Designing a minibinder against a bacterial KaiB family protein

The surface this binder covers centres on a loop of the target that carries an exposed leucine, with helices and strands supplying charged and nonpolar side chains around it. The target is a bacterial protein of the circadian clock KaiB family, and the binder is helical and 85 residues long.

Target sequence: MKYVLRLYITAQSGHSERAVRNLRAICESALAGRYDLEVIDVLEDPNRADQDKVLATPTLIRRLPLPTRRLVGDLSDRARVIAALDIEPDDTRGEGGAK

Starting binder: SAKEVWDALTVPERIEIVNRIVEAYMEGEDKTPETLADEVMEKHGLKDEDFRQMLVELAEVVKENPFANDLLDIRNDFVDSFLAR

Predicted complex (target, then binder):
């Protein structure tokens, strides 16, 4: 199963910059080849932020797999992020395991 | 009312308001919730006392728990609950 992730940020925010770096590292280490990540600046695309009920940044939303998961902050605690997103280890053949 | 003020704000303005409060306490600023709410009210040219009180209460919640995962969901729920009053 491919993970579909959205990270809402505000440009020029230190917390948002850290969240981007931390999430990219987590995705490459735990989800390589199994994810789509969109980084969305809420000032450039406020309609998407409104649709996802984003009131603060940074906000991470896992849209897939269901159910939706949400996480806020700079994502500095890798183990906490992995647990909050319910990320499963890669399968034995390098194929995505989540359906 | 607070709801009328909130509804009149654009999405970027709402995010800017909430982010100012969240970032203040994430960065360890030593402002009371009242002072921070007043700063936000003045910056955005807002005068509605119910809205100011909403910001004070939001800042109180954020000050106690600035980084918890569950805290953003509480903040979203708080705003929705306050506006429904």
């Amino acid at each position: 199963m491919k993970y579909v992730l959205r990270l809402y940020i505000t440009a020029q925010s230190g917390h948002s910059e850290r969240a981007v770096r931390n999430l990219r590292a987590i995705c490459e280490s735990a989800l390589a080849g199994r994810y789509d990540l969109e980084v969305i600046d809420v000032l450039e695309d406020p309609n998407r932020a409104d649709q996802d009920k984003v009131l603060a940044t940074p906000t991470l939303i896992r849209r897939l797999p269901l159910p939706t998961r949400r996480l806020v902050g700079d994502l500095s605690d890798r183990a906490r992020v992995i647990a909050a997103l319910d990320i499963e280890p890669d399968d034995t053949r390098g194929e995505g395991g989540a359906k | 009312s607070a709801k009328e003020v909130w509804d009149a704000l654009t999405v970027p303005e709402r995010i800017e308001i909430v982010n100012r409060i969240v970032e203040a306490y994430m960065e360890g600023e030593d402002k009371t919730p009242e002072t921070l709410a007043d700063e936000v009210m003045e910056k955005h040219g807002l005068k509605d006392e119910d809205f100011r009180q909403m910001l004070v209460e939001l800042a109180e919640v954020v000050k106690e728990n600035p980084f918890a995962n569950d805290l953003l969901d509480i903040r979203n729920d708080f705003v929705d609950s306050f506006l429904a009053r």

All structures here, and all verdicts on whether a mutation strengthens, weakens or maintains binding, come from computation rather than measurement. Mutations always refer to the binder, and each variant is made from and compared with the working design, the best one so far.

1. Q: What does L72H+N76L do in helix 5? A: Predicted affinity rises, and this becomes the working design. Binder Leu76 gives up asparagine's hydrogen bond to the backbone of target Lys53 and packs against Lys53 and Leu55, plausibly a good nonpolar match. Position 72 loses its contact with target Val72, while binder Arg14 gains a salt bridge to target Asp50. Neither mutation can be credited alone.

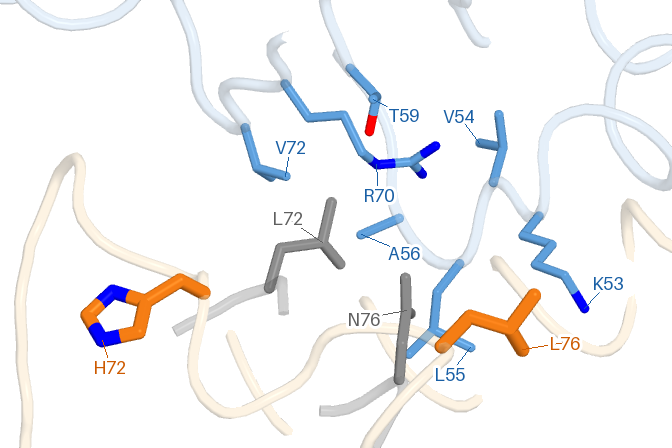
N76L and L72H near target Lys53, Leu55 and Val72, with old side chains gray, new ones orange and target residues blue. Here and below, any dashes link polar atoms that lie close in one sampled model; the description keeps to bonds found in a majority of the models.

2. Q: How does P12W+N19S+L71N, spanning helices 2 and 5, fare? A: It underperforms in silico and is dropped. Binder Trp12 rests on target Leu43 as proline did, Ser19 hydrogen-bonds to the backbone of target Thr57, and Asn71 only grazes target Arg69. The binder shifts, but no single contact explains the decline.

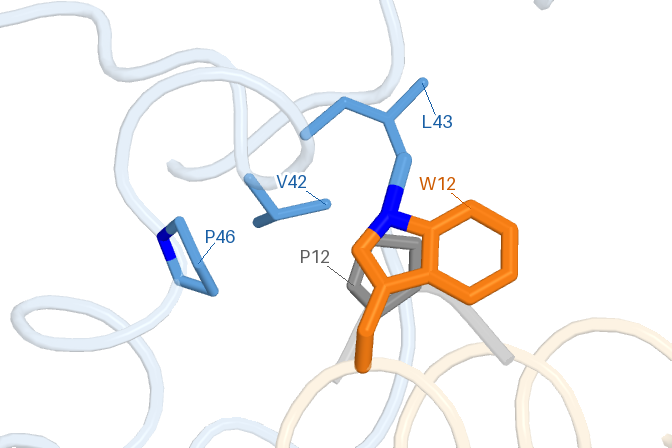
P12W beside target Val42, Leu43 and Pro46.

3. Q: What follows from I15M+L76R, in the same two helices? A: Predicted affinity falls sharply, and the variant is discarded. Binder Ile15 had nestled against target Val42, Leu55, Ala56 and Thr57, and Leu76 against Lys53 and Leu55. Now the binder cannot be placed reliably. Flexible methionine may fit less snugly, or arginine may be repelled by target Lys53.

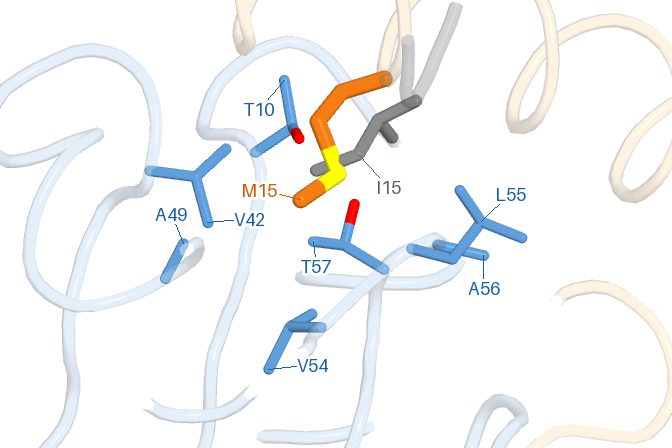
I15M among target Val42, Leu55, Ala56 and Thr57.

4. Q: And N19L+N69G, in helix 2 and the loop before helix 5? A: This variant underperforms badly in silico and is set aside. No dependable binding arrangement emerges. Leucine's side chain cannot make binder Asn19's hydrogen bond to target Thr57, a likely cost. Glycine may also loosen the loop, where Asn69 had lightly touched several target residues, including Arg80.

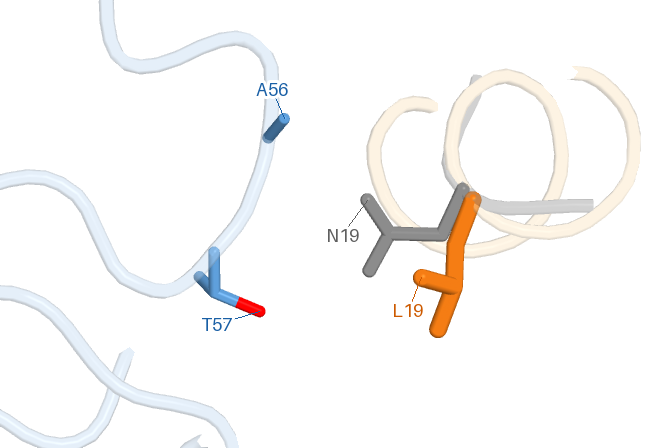
N19L near target Ala56 and Thr57, with the variant laid onto the earlier design's pose.

5. Q: Does R20K in helix 2 make a difference? A: Predicted affinity is essentially unchanged, so arginine stays. Neither side chain makes lasting contact with the target, and the swap preserves the positive charge.

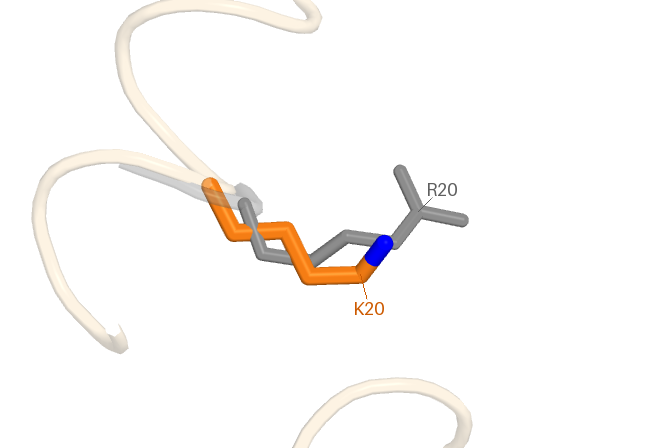
R20K, with no target residue close enough to draw.

6. Q: What comes of E23W+D70N, in helix 2 and the loop before helix 5? A: It outperforms the working design by a wide margin in silico and replaces it. Binder Glu23 only brushed target His15, whereas Trp23 lies against His15, Pro58, Gly73 and Asp74 and hydrogen-bonds to the Thr57 backbone. A broad ring with a hydrogen-bond donor seems well suited to this patch. Binder Asn70 holds no contact, though it may still contribute. As the binder resettles, its Phe67 backbone bonds to target Arg80 and its His72 to target Arg70, while the salt bridge to target Asp50 is lost.

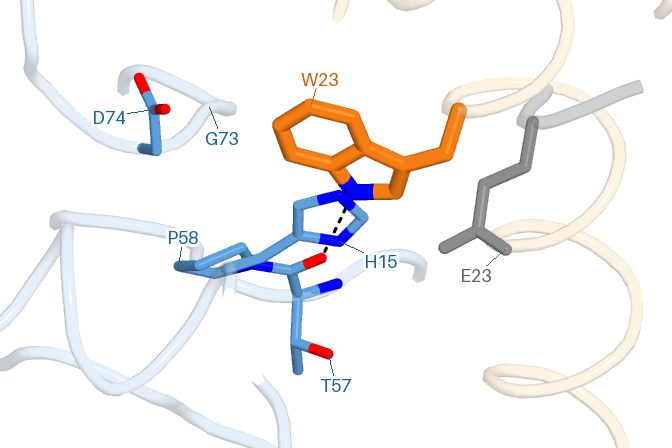
E23W with target His15, Thr57, Pro58, Gly73 and Asp74.

7. Q: Where does W23Q+D73W+R75Y, across helices 2 and 5, lead? A: Predicted affinity falls steeply, and the mutations are not kept. Binder Gln23 retains the bond to the target Thr57 backbone but loses the ring's packing, suggesting that this bond alone is not enough. Binder Trp73 meets target Arg70, and Tyr75 reaches target Leu55 and Ala56, yet these contacts do not rescue the variant. Binder His72 also loses its bond to Arg70.

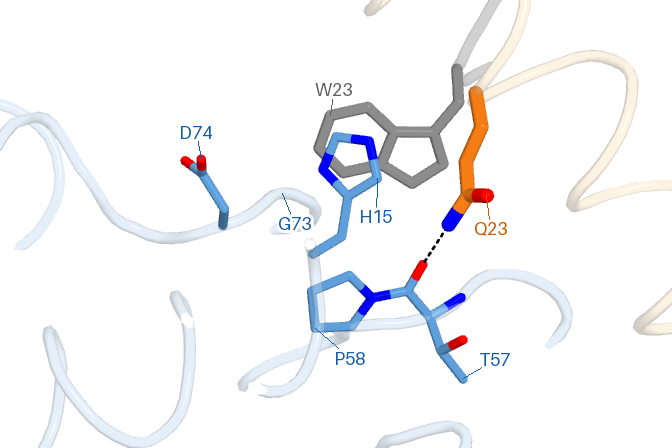
W23Q with target His15, Thr57, Pro58, Gly73 and Asp74.

8. Q: How about V18K+R75T+L76Q, again in helices 2 and 5? A: In silico it underperforms heavily, so the working design stands. Binder Lys18 hydrogen-bonds to the backbone of target Val54 and Leu55, and Thr75 touches Leu55, but Gln76 merely skims target Lys53. Binder Trp6 and Ile15 both lose Leu55. Although binder His72 gains contact there, the nonpolar cover around that leucine is probably poorer.

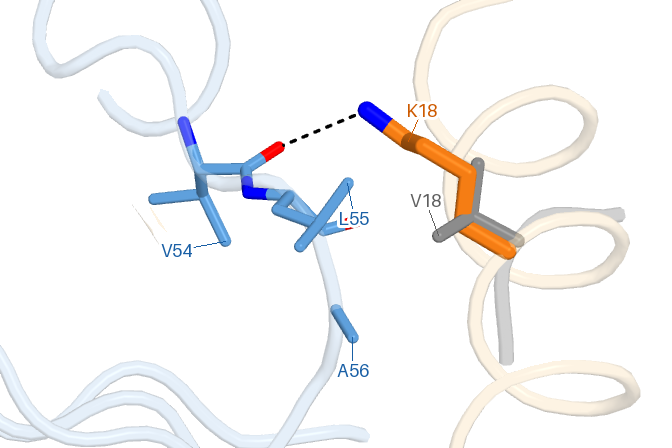
V18K beside target Val54, Leu55 and Ala56.

9. Q: What is the effect of D7E+P66V+F67E, in helix 1 and the loop before helix 5? A: Predicted affinity rises, and all three mutations are carried forward. None of the new side chains holds a steady target contact. Binder position 67 loses its hold on target Arg80, and His72 its contacts with target Arg70 and Val72, so the contacts do not explain the gain.

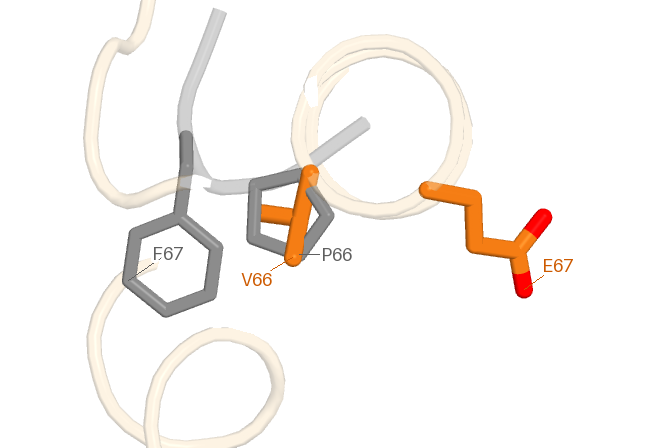
F67E and P66V, with the old binder laid onto the new pose and no target residue close enough to draw.

10. Q: What happens with V40I in helix 3? A: The variant underperforms in silico, and valine is retained. Neither residue holds a target contact, yet the binder shifts: its Leu76 leaves target Leu55 while its Val61 and Leu71 move onto it. The extra methyl group may disturb the binder's own packing.

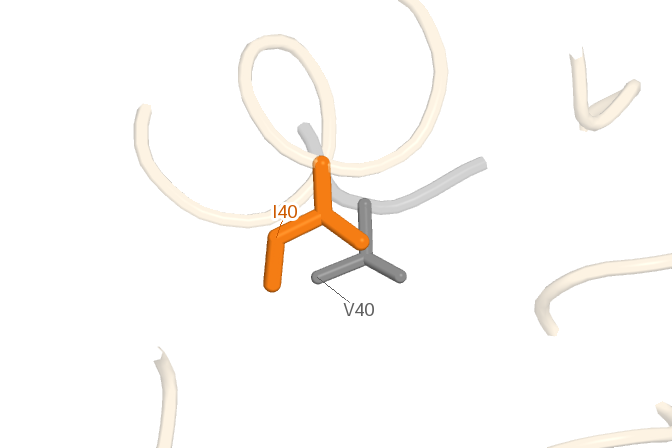
V40I, with no target residue close enough to draw.

11. Q: How does V18I+L76E, in helices 2 and 5, compare? A: Predicted affinity falls, and the pair is left behind. Binder Ile18 touches target Leu55 as valine did, but Glu76 trades Leu55 for a salt bridge with target Arg70. An exposed charge pair may be poor payment for lost nonpolar contact, though isoleucine could share the blame.

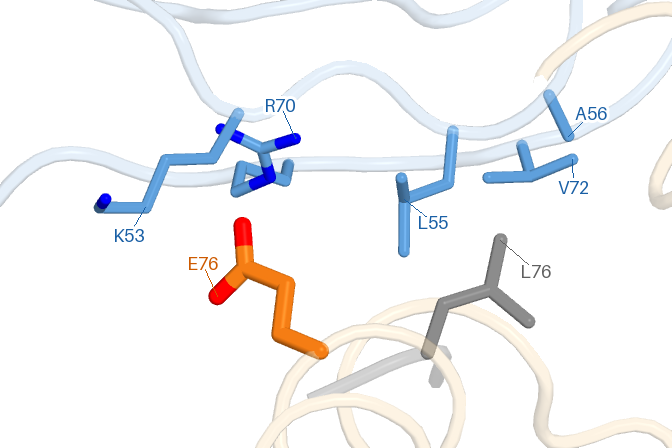
L76E near target Lys53, Leu55 and Arg70.

12. Q: What do the neighbouring helix 2 mutations V18T+N19D bring? A: The variant roughly ties in silico and is not adopted. Binder Thr18, shaped much like valine, still packs against target Leu55 and adds a bond to its backbone. Binder Asp19 reproduces asparagine's contact with target Ala56 and its hydrogen bonds to Thr57. Preserving shape and contacts probably accounts for the tolerance.

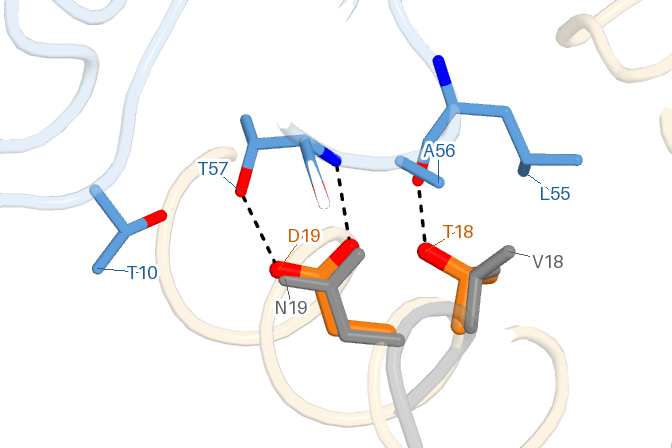
N19D and V18T beside target Leu55, Ala56 and Thr57.

13. Q: What does R75I do in helix 5? A: It outperforms the working design in silico and takes its place. Binder Arg75 had no stable partner, whereas Ile75 packs against target Leu55, plausibly extending its nonpolar cover. The nearby binder loop also engages: the backbones of Glu67 and Ala68 bond to target Arg80, and Asn69 meets target Ala84. Here the gain belongs to a single mutation.

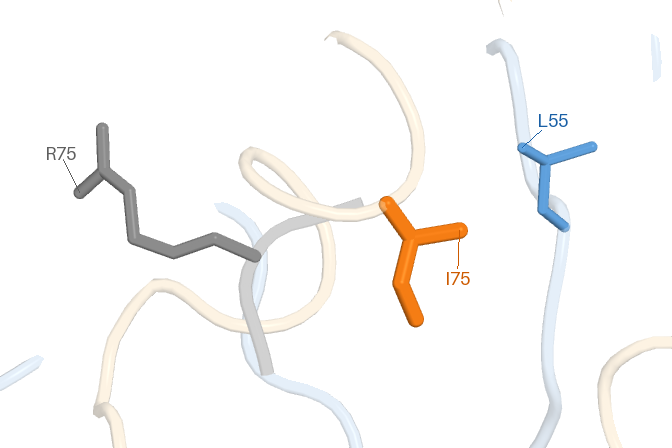
R75I beside target Leu55, with the old binder laid onto the new pose.

14. Q: And R14Q+I75E, in helices 2 and 5? A: A large fall in predicted affinity rules it out. Binder Glu75 forms a salt bridge with target Arg70, bonds to Thr59 and touches Val72, but abandons Leu55. Binder Trp6 loses Leu55 too, and Gln14 lacks arginine's faint contact with target Asp50. Again, new polar contacts seem unable to make up for uncovering the leucine.

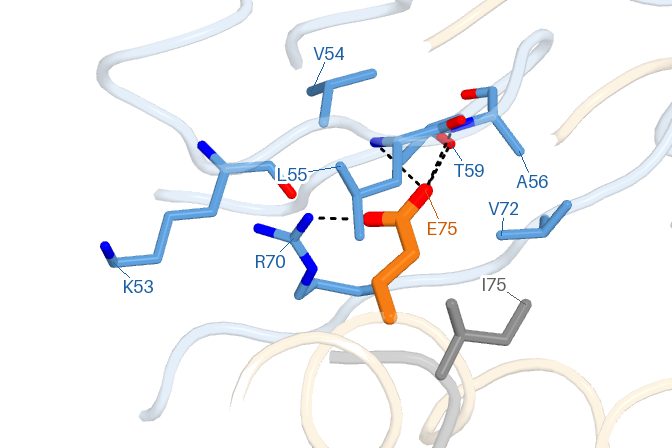
I75E near target Leu55, Thr59, Arg70 and Val72.

15. Q: What results from N69D+D73E, in helix 5 and the loop before it? A: Predicted affinity holds about level, and the working design remains. Binder Asp69 turns a hydrogen bond with target Arg80 into a salt bridge, while Glu73 touches target Arg70 without the salt bridge aspartate made. These effects may cancel, although a few packing contacts also disappear.

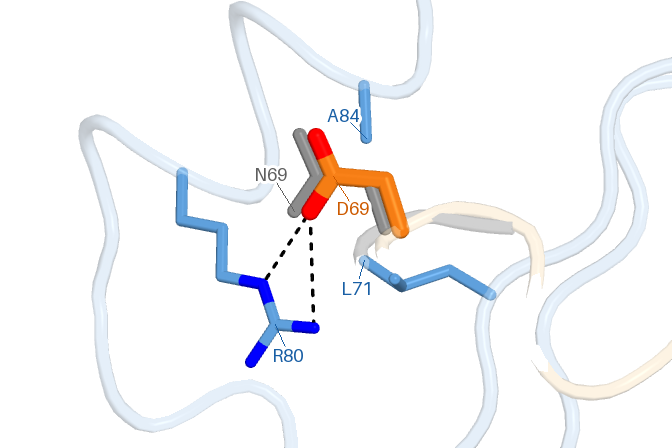
N69D near target Leu71, Arg80 and Ala84.

16. Q: What if E67F restores the original loop residue? A: The two designs perform comparably in silico, so glutamate stays. Binder Phe67 only grazes target Arg80, losing the backbone hydrogen bond, while Trp23 gains contact with target Asp74. This side chain appears to matter little, which hints that F67E did not drive the gain in variant 9.

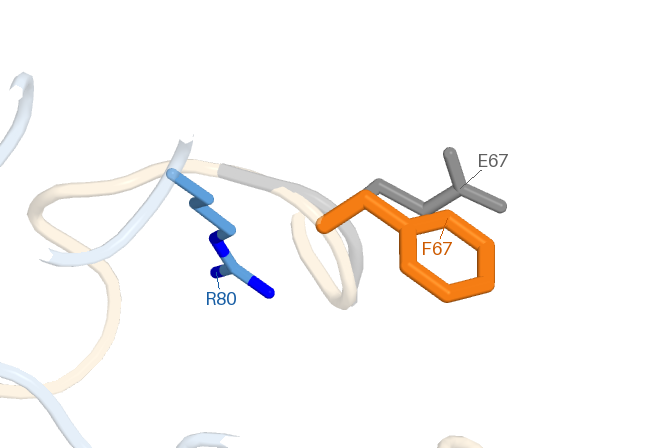
E67F beside target Arg80.

The best design overall is variant 13, carrying D7E+E23W+P66V+F67E+D70N+L72H+R75I+N76L. It far outperforms the starting binder in silico, and its interface is predicted with confidence.

Final binder: SAKEVWEALTVPERIEIVNRIVWAYMEGEDKTPETLADEVMEKHGLKDEDFRQMLVELAEVVKENVEANNLHDIILDFVDSFLAR

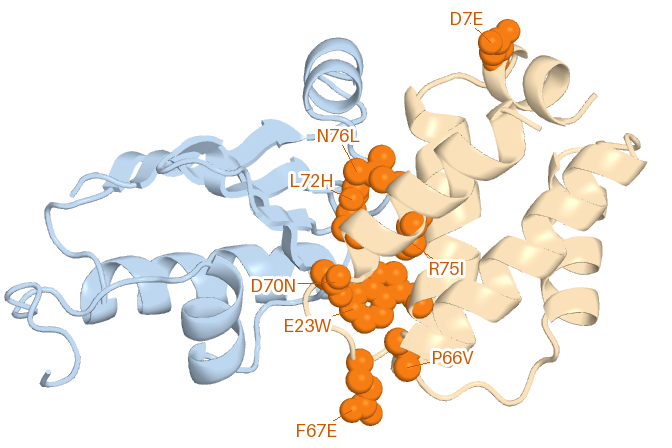
The whole final complex, with the target pale blue, the binder pale orange and side chains that differ from the start as orange spheres.

The predictions favor a largely nonpolar collar around target Leu55, built from binder Trp6, Ile15, Val18, His72, Ile75 and Leu76, with threonine apparently acceptable at 18. They also favor tryptophan at binder position 23, spread across target His15, Pro58 and Gly73, and asparagine or aspartate at 19 to hydrogen-bond with target Thr57. At the edges, binder Val11 and Pro12 cover target Pro46, binder Asp73 pairs with target Arg70, and the loop at binder positions 67 to 69 bonds to target Arg80.

They disfavor charged or polar replacements for binder Ile75 and Leu76, even those that gain a salt bridge, as well as losing the ring at 23 or the polar side chain at 19. Most of this evidence comes from combined mutations, so single positions remain uncertain. Enlarging binder Val40 is also best avoided, since even a small change away from the interface can lower predicted affinity.